Scientist: The target is the bacterial CRISPR-associated endoribonuclease Cas2: MLLVAYDISNNKLRTKFAKFLEKFGGRLQYSVFEITNSKRVLDIVLAEIEGEFADRFAQTDSIIIFNMSKQCKMTKFGYAKNSDEDLIII

The starting antibody Fv is: VH: QVQLVQSGAEVKKPGSSVKVSCKASGGTSSNFFVSWVRQAPGQGLEYLGYIFPLFGHTNYNEKFKGRVTITADKSTSTAYMELSSLRSEDTAVYYCARELYSGEDGIVTIDVWGQGTMVTVSS VL: DVVMTQSPLSLPVTLGQPASISCRSSQSLVNTQGNSLLNWFQQRPGQSPRRLIYKASNLDSGVPDRFSGSGSGTDFTLKISRVEAEDVGVYYCMQSLHDPETFGQGTKLEIK

Folding the sequences together gives this model.
Amino acid sequence: MLLVAYDISNNKLRTKFAKFLEKFGGRLQYSVFEITNSKRVLDIVLAEIEGEFADRFAQTDSIIIFNMSKQCKMTKFGYAKNSDEDLIII
Amino acid sequence: QVQLVQSGAEVKKPGSSVKVSCKASGGTSSNFFVSWVRQAPGQGLEYLGYIFPLFGHTNYNEKFKGRVTITADKSTSTAYMELSSLRSEDTAVYYCARELYSGEDGIVTIDVWGQGTMVTVSS
Amino acid sequence: DVVMTQSPLSLPVTLGQPASISCRSSQSLVNTQGNSLLNWFQQRPGQSPRRLIYKASNLDSGVPDRFSGSGSGTDFTLKISRVEAEDVGVYYCMQSLHDPETFGQGTKLEIK
């Protein structure tokens, strides 16, 4: 499994990146995705980041990619399965 | 339109090596994979492996036991496939192909093939 | 490796008649977007392969509309509504979801 976590301040850029990641997997949290663990997918993701995102980062922006083993266990707490929409709690 | 132009036919002795080139020309610059596929006379298609030239990352069909090496030179838009320890059963037409990522659907497919390079291995 | 099985391997057809080629995969070809990554190629005698169909049913640019693809998951079909003389050749399915990418054995289409 590839886990992609990001902190991108610009809303338009962040939305663009999330839509890109949705092509390869699903959202786990607002800015955390689980994507297909393949050499091809990793290369596509790295190329897109380098070509379309990295030059537009603010100094506080980051993307981290974790290549997780099959033995990795994920434990989840909470009710919301994040969708393509922002969750607003008033 | 992208065209893939391969190097000319080769005749080799068993135990030697062959290096086939594949030059991309035309079209727009984009991130793509260069794949290699072979076809023995009268036989079907067999996938050898690919390179992603941007990072030089490769993946090989394990069937070839490390006899295949795929490289790329971005400055000349050329990929290379080298097959070592040649055997008579390696006689085939060797194709390069472009595999393009479709941003809208998240798919990678072969969309363009080279003309093929005949490699004959005979004693 | 994902095994791709084509049927029939030899397909003699009368000009103007329909033709149908089956392709089955040993694993699902559905990606996270719900698309089936199954491709069809045509290889005319003495030529390189040419893509006909990608994503199971999408006709490539410049391919006549007498060609169509259908199917999802593991079972796929290529159809030619009316076979013409120029359709002679070998047809291959290929999956591009799983590494390594794999081809079917090919179906040789001939005119009776």

Where does it sit?

Colleague: On a mostly helical surface, around Phe20 to Phe24 and Lys39 to Ala47. Target residues go unprefixed, while H: and L: mark the antibody's heavy and light chains, each numbered sequentially. All the structures and binding effects we discuss are computed, not measured.

Scientist: My budget only covers improvements. Does aspartate in place of H:Glu104 qualify?

Colleague: It doesn't; predicted binding is about flat. Either acid at this CDR-H3 position only grazes Lys23, so shortening it probably matters little.

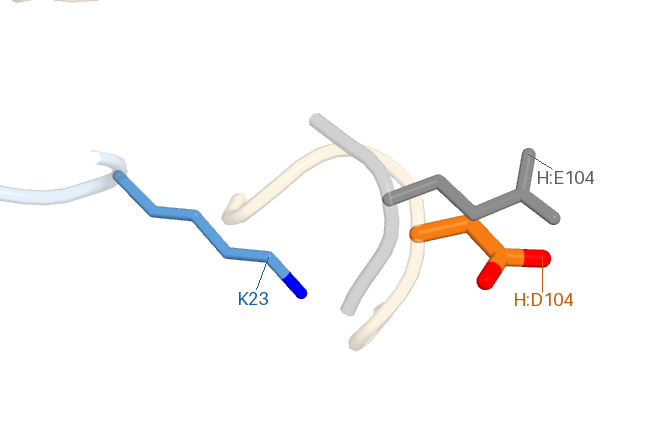
Aspartate (orange) in place of H:Glu104 (gray), with the target's Lys23 in blue. Throughout, dashed lines are the polar contacts of just the one model drawn; the discussion ignores those that don't recur across predictions.

Scientist: Would you expect glutamate in place of H:Tyr101 to loosen the hold?

Colleague: Yes, the modelled hold loosens. This CDR-H3 tyrosine rests against Phe20, Phe24 and Ile44, a greasy patch likely to disfavor a charge. The variant can't be placed reliably.

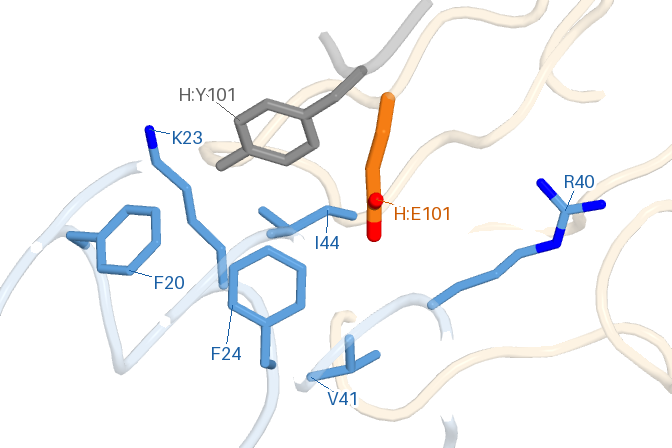
Glutamate in place of H:Tyr101, laid onto the earlier pose near Phe20, Phe24 and Ile44.

Scientist: I might order methionine in place of H:Glu104. Better or worse?

Colleague: Worse; predicted binding drops, and the pose is uncertain. The glutamate's faint contact with Lys23 doesn't explain that, though aspartate's tolerance hints that charge or polarity matters.

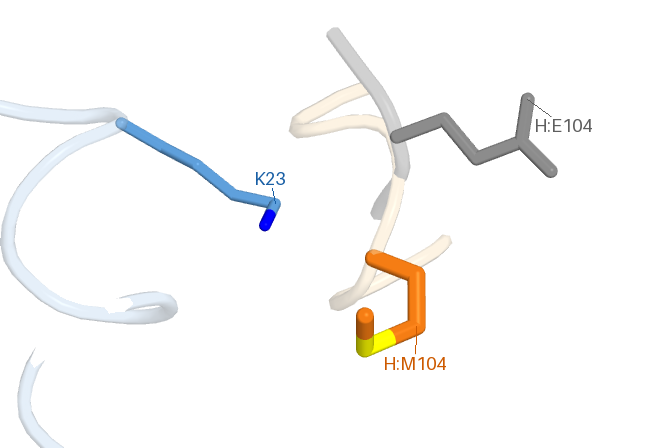
Methionine in place of H:Glu104, with Lys23.

Scientist: Does glycine in place of H:Tyr101 gain affinity?

Colleague: No, computed affinity falls. No dependable pose emerges, but glycine has no side chain to cover the hydrophobic patch and may make the loop floppier.

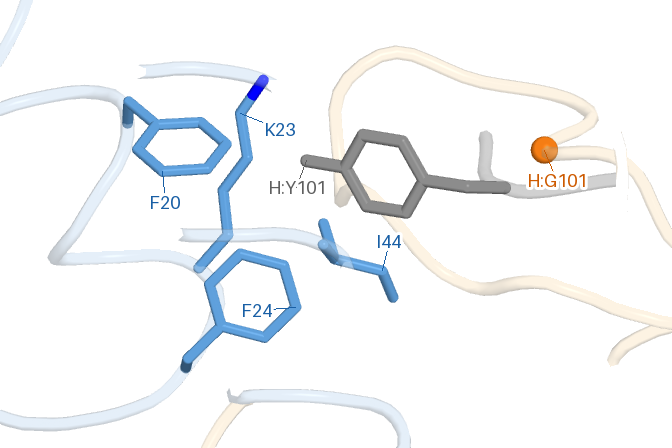
Glycine in place of H:Tyr101, overlaid on the earlier pose beside Phe20, Phe24 and Ile44.

Scientist: Does tryptophan in place of H:Tyr101 make my budget?

Colleague: No, expected binding goes down. Its placement is unresolved; the larger ring may not fit where tyrosine meets Phe24 and Ile44.

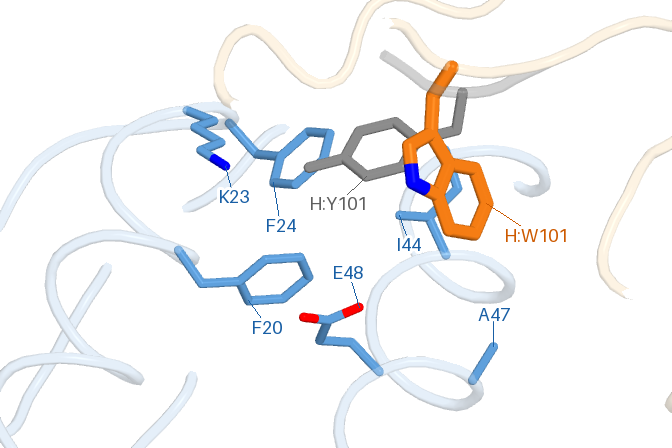
Tryptophan in place of H:Tyr101, laid onto the earlier pose near Phe20, Phe24 and Ile44.

Scientist: Would glutamate in place of H:Phe33 weaken the grip?

Colleague: Yes, it's predicted to. This CDR-H1 ring lies across Arg40, Asp43 and Ile44. The new geometry is uncertain, but an acid would presumably sacrifice packing and could repel Asp43.

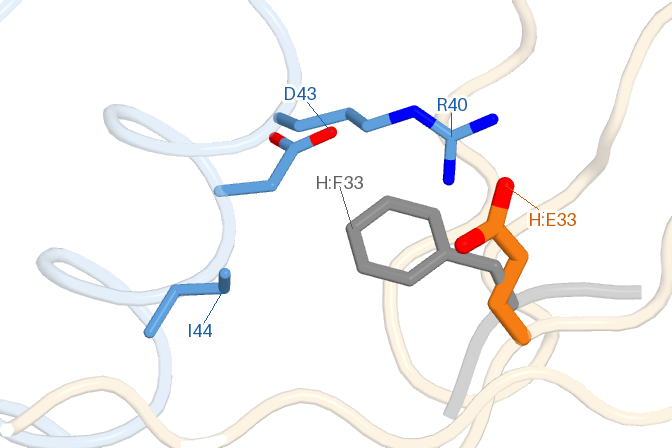
Glutamate in place of H:Phe33, overlaid on the earlier pose with Arg40, Asp43 and Ile44.

Scientist: Is phenylalanine in place of H:Tyr101 better or worse?

Colleague: Worse in the prediction, with no settled pose. Only the hydroxyl goes, and tyrosine shows no hydrogen bond to the target, so the contacts leave this unexplained.

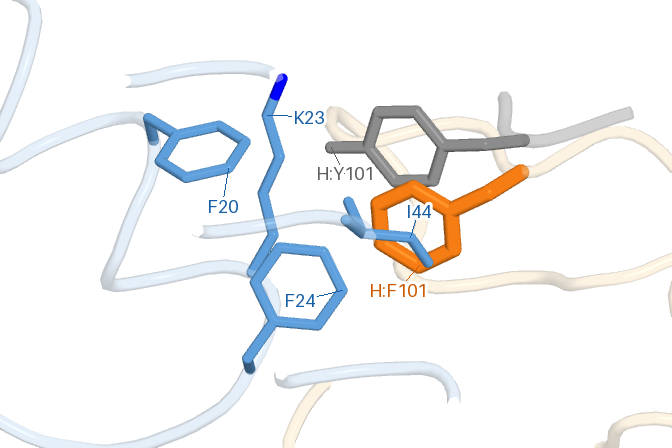
Phenylalanine in place of H:Tyr101, laid onto the earlier pose beside Phe20, Phe24 and Ile44.

Scientist: Is arginine in place of H:Asn31 a gain-of-affinity mutation?

Colleague: Yes, predicted affinity improves. The CDR-H1 asparagine rests on Ala47, whereas arginine reaches Glu48 and Glu52 and forms salt bridges. A long, positive side chain seems to suit that acidic stretch of helix. H:Tyr50 also gains a hydrogen bond to Arg40's backbone. This variant replaces the start as the reference, the design we build on and compare against.

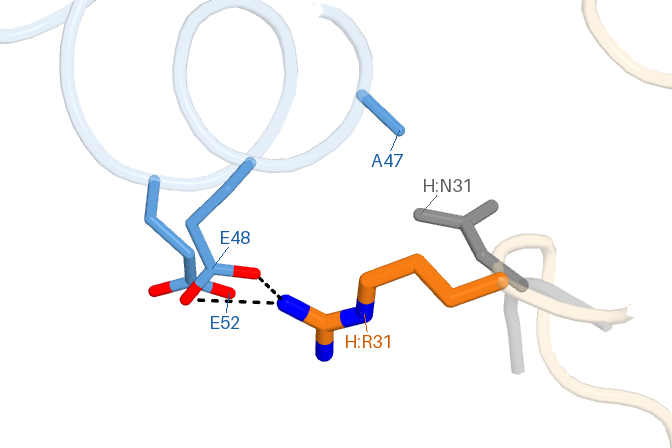
Arginine in place of H:Asn31, with Ala47, Glu48 and Glu52.

Scientist: On that background, is phenylalanine in place of H:Tyr101 worth funding?

Colleague: No, computed binding goes down again. Tyrosine here lies against Phe24 and Ile44, while the variant's pose remains doubtful. H:Arg31 doesn't rescue the mutation.

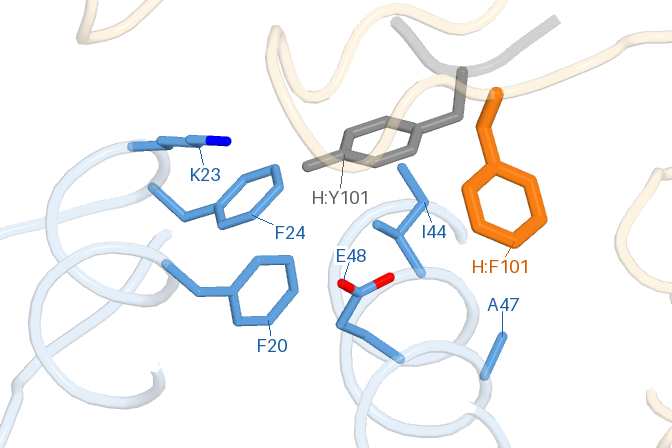
Phenylalanine in place of H:Tyr101, near Phe20, Phe24, Ile44 and Glu48.

Scientist: Would arginine in place of L:Leu59 loosen the hold?

Colleague: No, the modelled hold is about unchanged. Neither residue at this CDR-L2 position keeps a contact with Cas2, so the charge apparently finds no partner. Leucine stays.

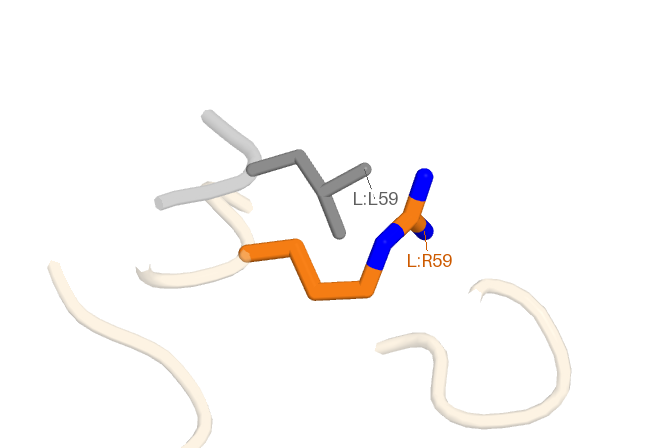
Arginine in place of L:Leu59, with no target residue near enough to draw.

Scientist: Does lysine in place of H:Gly103 bind better or worse than the reference?

Colleague: Far better, by prediction, and it becomes the reference. This CDR-H3 position keeps its backbone hydrogen bond to Lys23 and adds a salt bridge to Glu52. H:Arg31 gives up Glu52, but settles against Glu48 and hydrogen-bonds to Ala47's backbone. H:Phe52 picks up Ile44, while L:Thr32 loses its hydrogen bond to Lys23's backbone. Sharing the acidic patch between lysine and arginine may account for the gain.

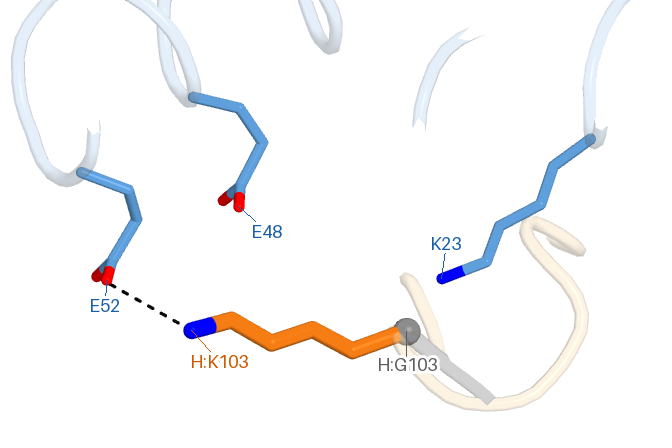
Lysine in place of H:Gly103, with Lys23, Glu48 and Glu52.

Scientist: Does valine in place of H:Phe33 raise affinity?

Colleague: No, predicted affinity falls steeply, and no trustworthy pose emerges. Valine is hydrophobic, but probably too short to span Arg40, Asp43 and Ile44 as the ring does.

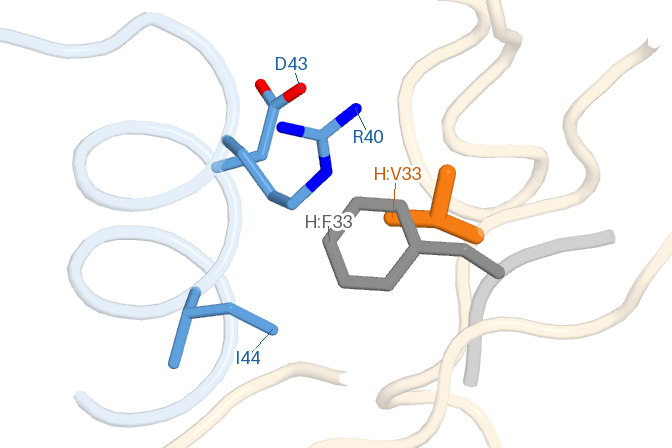
Valine in place of H:Phe33, with Arg40, Asp43 and Ile44.

Scientist: Does leucine in place of H:Tyr101 qualify for the budget?

Colleague: It doesn't; expected binding drops sharply. Tyrosine now lies against Phe24, Ile44 and Glu48. Leucine's placement is unclear, but its branched shape may be a poor substitute for a flat ring.

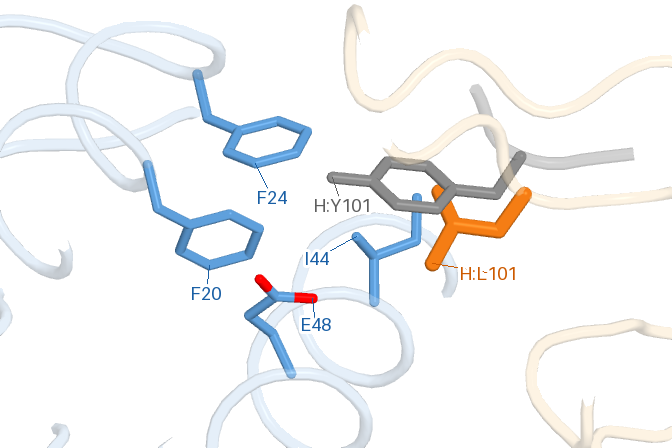
Leucine in place of H:Tyr101, with Phe20, Phe24, Ile44 and Glu48.

Scientist: Would you expect serine in place of H:Phe33 to loosen things?

Colleague: Yes, the predicted hold is far weaker. Serine only brushes Arg40 and leaves Asp43 and Ile44, again suggesting that the ring's broad surface matters. H:Arg31 regains Glu52 but loses its hydrogen bond to Ala47.

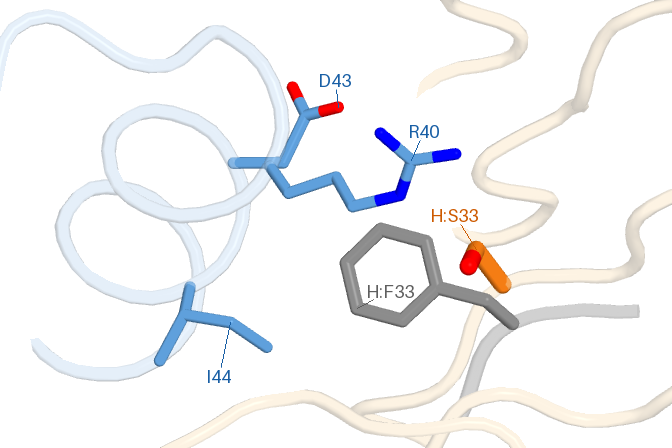
Serine in place of H:Phe33, with Arg40, Asp43 and Ile44.

Scientist: I'm considering tyrosine in place of L:Glu101. Better or worse?

Colleague: Better; modelled binding improves, making this the reference. The CDR-L3 glutamate forms a salt bridge with Arg40, whereas tyrosine both hydrogen-bonds to it and lies against it. H:Val108 also meets Arg40, the L:Asp99 salt bridge to Arg40 seen at the start reappears, and H:Arg31 reaches Ile44. Enclosing Arg40 more fully may outweigh the cost: H:Lys103 loses its bonds to Lys23 and Glu52.

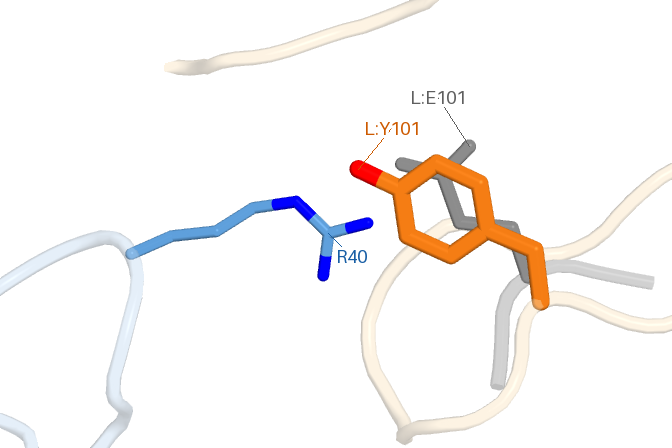
Tyrosine in place of L:Glu101, with Arg40.

Scientist: Is leucine in place of H:Glu99 an affinity gain?

Colleague: No, computed affinity is greatly reduced, and the pose is unresolved. This CDR-H3 glutamate forms a salt bridge with Arg40, which leucine cannot do. An enclosed arginine probably needs that countercharge.

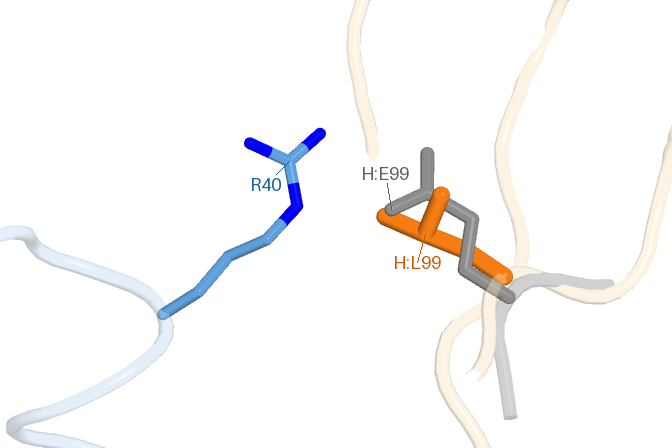
Leucine in place of H:Glu99, laid onto the earlier pose beside Arg40.

Scientist: Should my budget stretch to glutamate in place of H:Tyr50?

Colleague: No, predicted binding is far worse. Both side chains at this CDR-H2 position lean on Arg40, and glutamate adds a salt bridge. H:Lys103 even recovers its bonds and H:Tyr101 meets Glu48, though H:Val108 leaves Arg40. Those contacts don't explain so large a loss. Perhaps burying another acid near H:Glu99 and L:Asp99 costs more than the bridge repays.

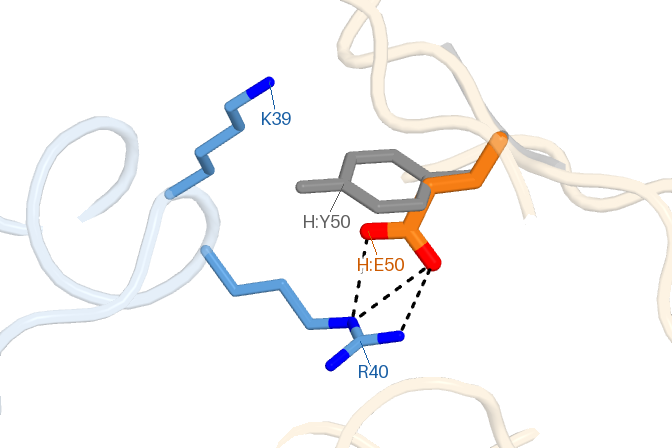
Glutamate in place of H:Tyr50, with Lys39 and Arg40.

Scientist: Would leucine in place of H:Tyr101 loosen this reference's hold?

Colleague: Yes, the modelled hold loosens in this trial too. Leucine keeps Ile44 but misses Phe24, and both H:Arg31 and H:Phe52 lose Ile44. Tyrosine may therefore support its neighbors' packing as well.

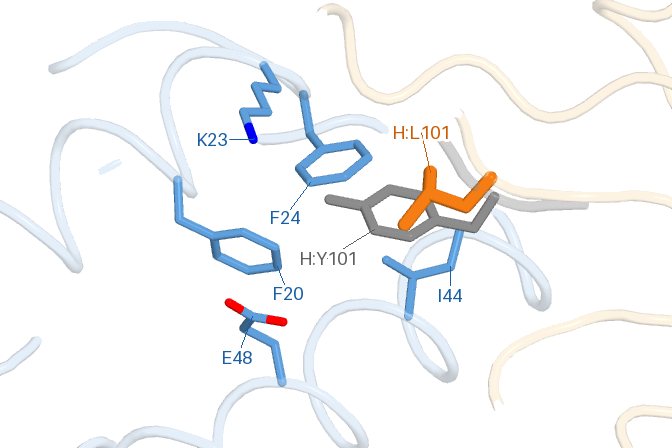
Leucine in place of H:Tyr101, near Phe20, Lys23, Phe24 and Ile44.

Scientist: Which design comes out best overall?

Colleague: The one carrying H:Arg31, H:Lys103 and L:Tyr101. It is predicted to bind far better than the start, with a confidently modelled interface: VH: QVQLVQSGAEVKKPGSSVKVSCKASGGTSSRFFVSWVRQAPGQGLEYLGYIFPLFGHTNYNEKFKGRVTITADKSTSTAYMELSSLRSEDTAVYYCARELYSKEDGIVTIDVWGQGTMVTVSS VL: DVVMTQSPLSLPVTLGQPASISCRSSQSLVNTQGNSLLNWFQQRPGQSPRRLIYKASNLDSGVPDRFSGSGSGTDFTLKISRVEAEDVGVYYCMQSLHDPYTFGQGTKLEIK

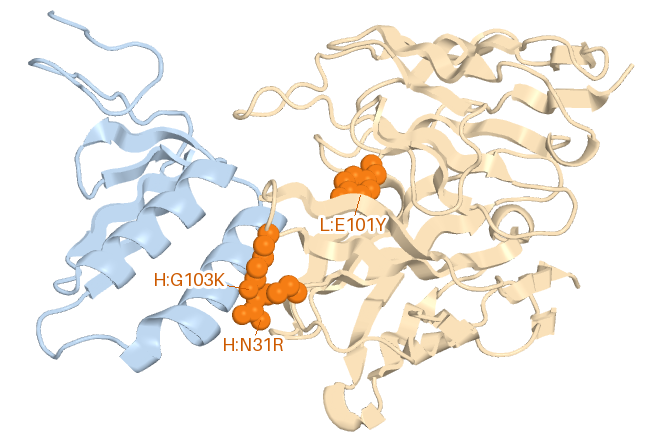
The final complex, with Cas2 pale blue, the antibody pale orange and the changed side chains as orange spheres.

Scientist: So what does this target want from a binder?

Colleague: The predictions favor surrounding Arg40 with both acids and rings: H:Glu99 and L:Asp99 for charge, H:Tyr47 and L:Tyr101 for hydrogen bonds, and H:Phe33 and H:Tyr50 for packing. They favor tyrosine specifically at H:101, over Phe24 and Ile44, while H:Phe52, H:Leu54 and H:Phe55, never varied here, provide hydrophobic cover around Ala47. Long, positive side chains do well at H:31 and H:103, near Glu48 and Glu52, although the lysine's salt bridge doesn't persist in the final model.

They argue against shrinking H:Phe33, replacing H:Tyr101 even with another aromatic, or making H:Glu99 or H:Glu104 hydrophobic. A salt bridge alone is also a poor guide: at both H:50 and L:101, tyrosine is predicted to beat a glutamate that pairs with Arg40.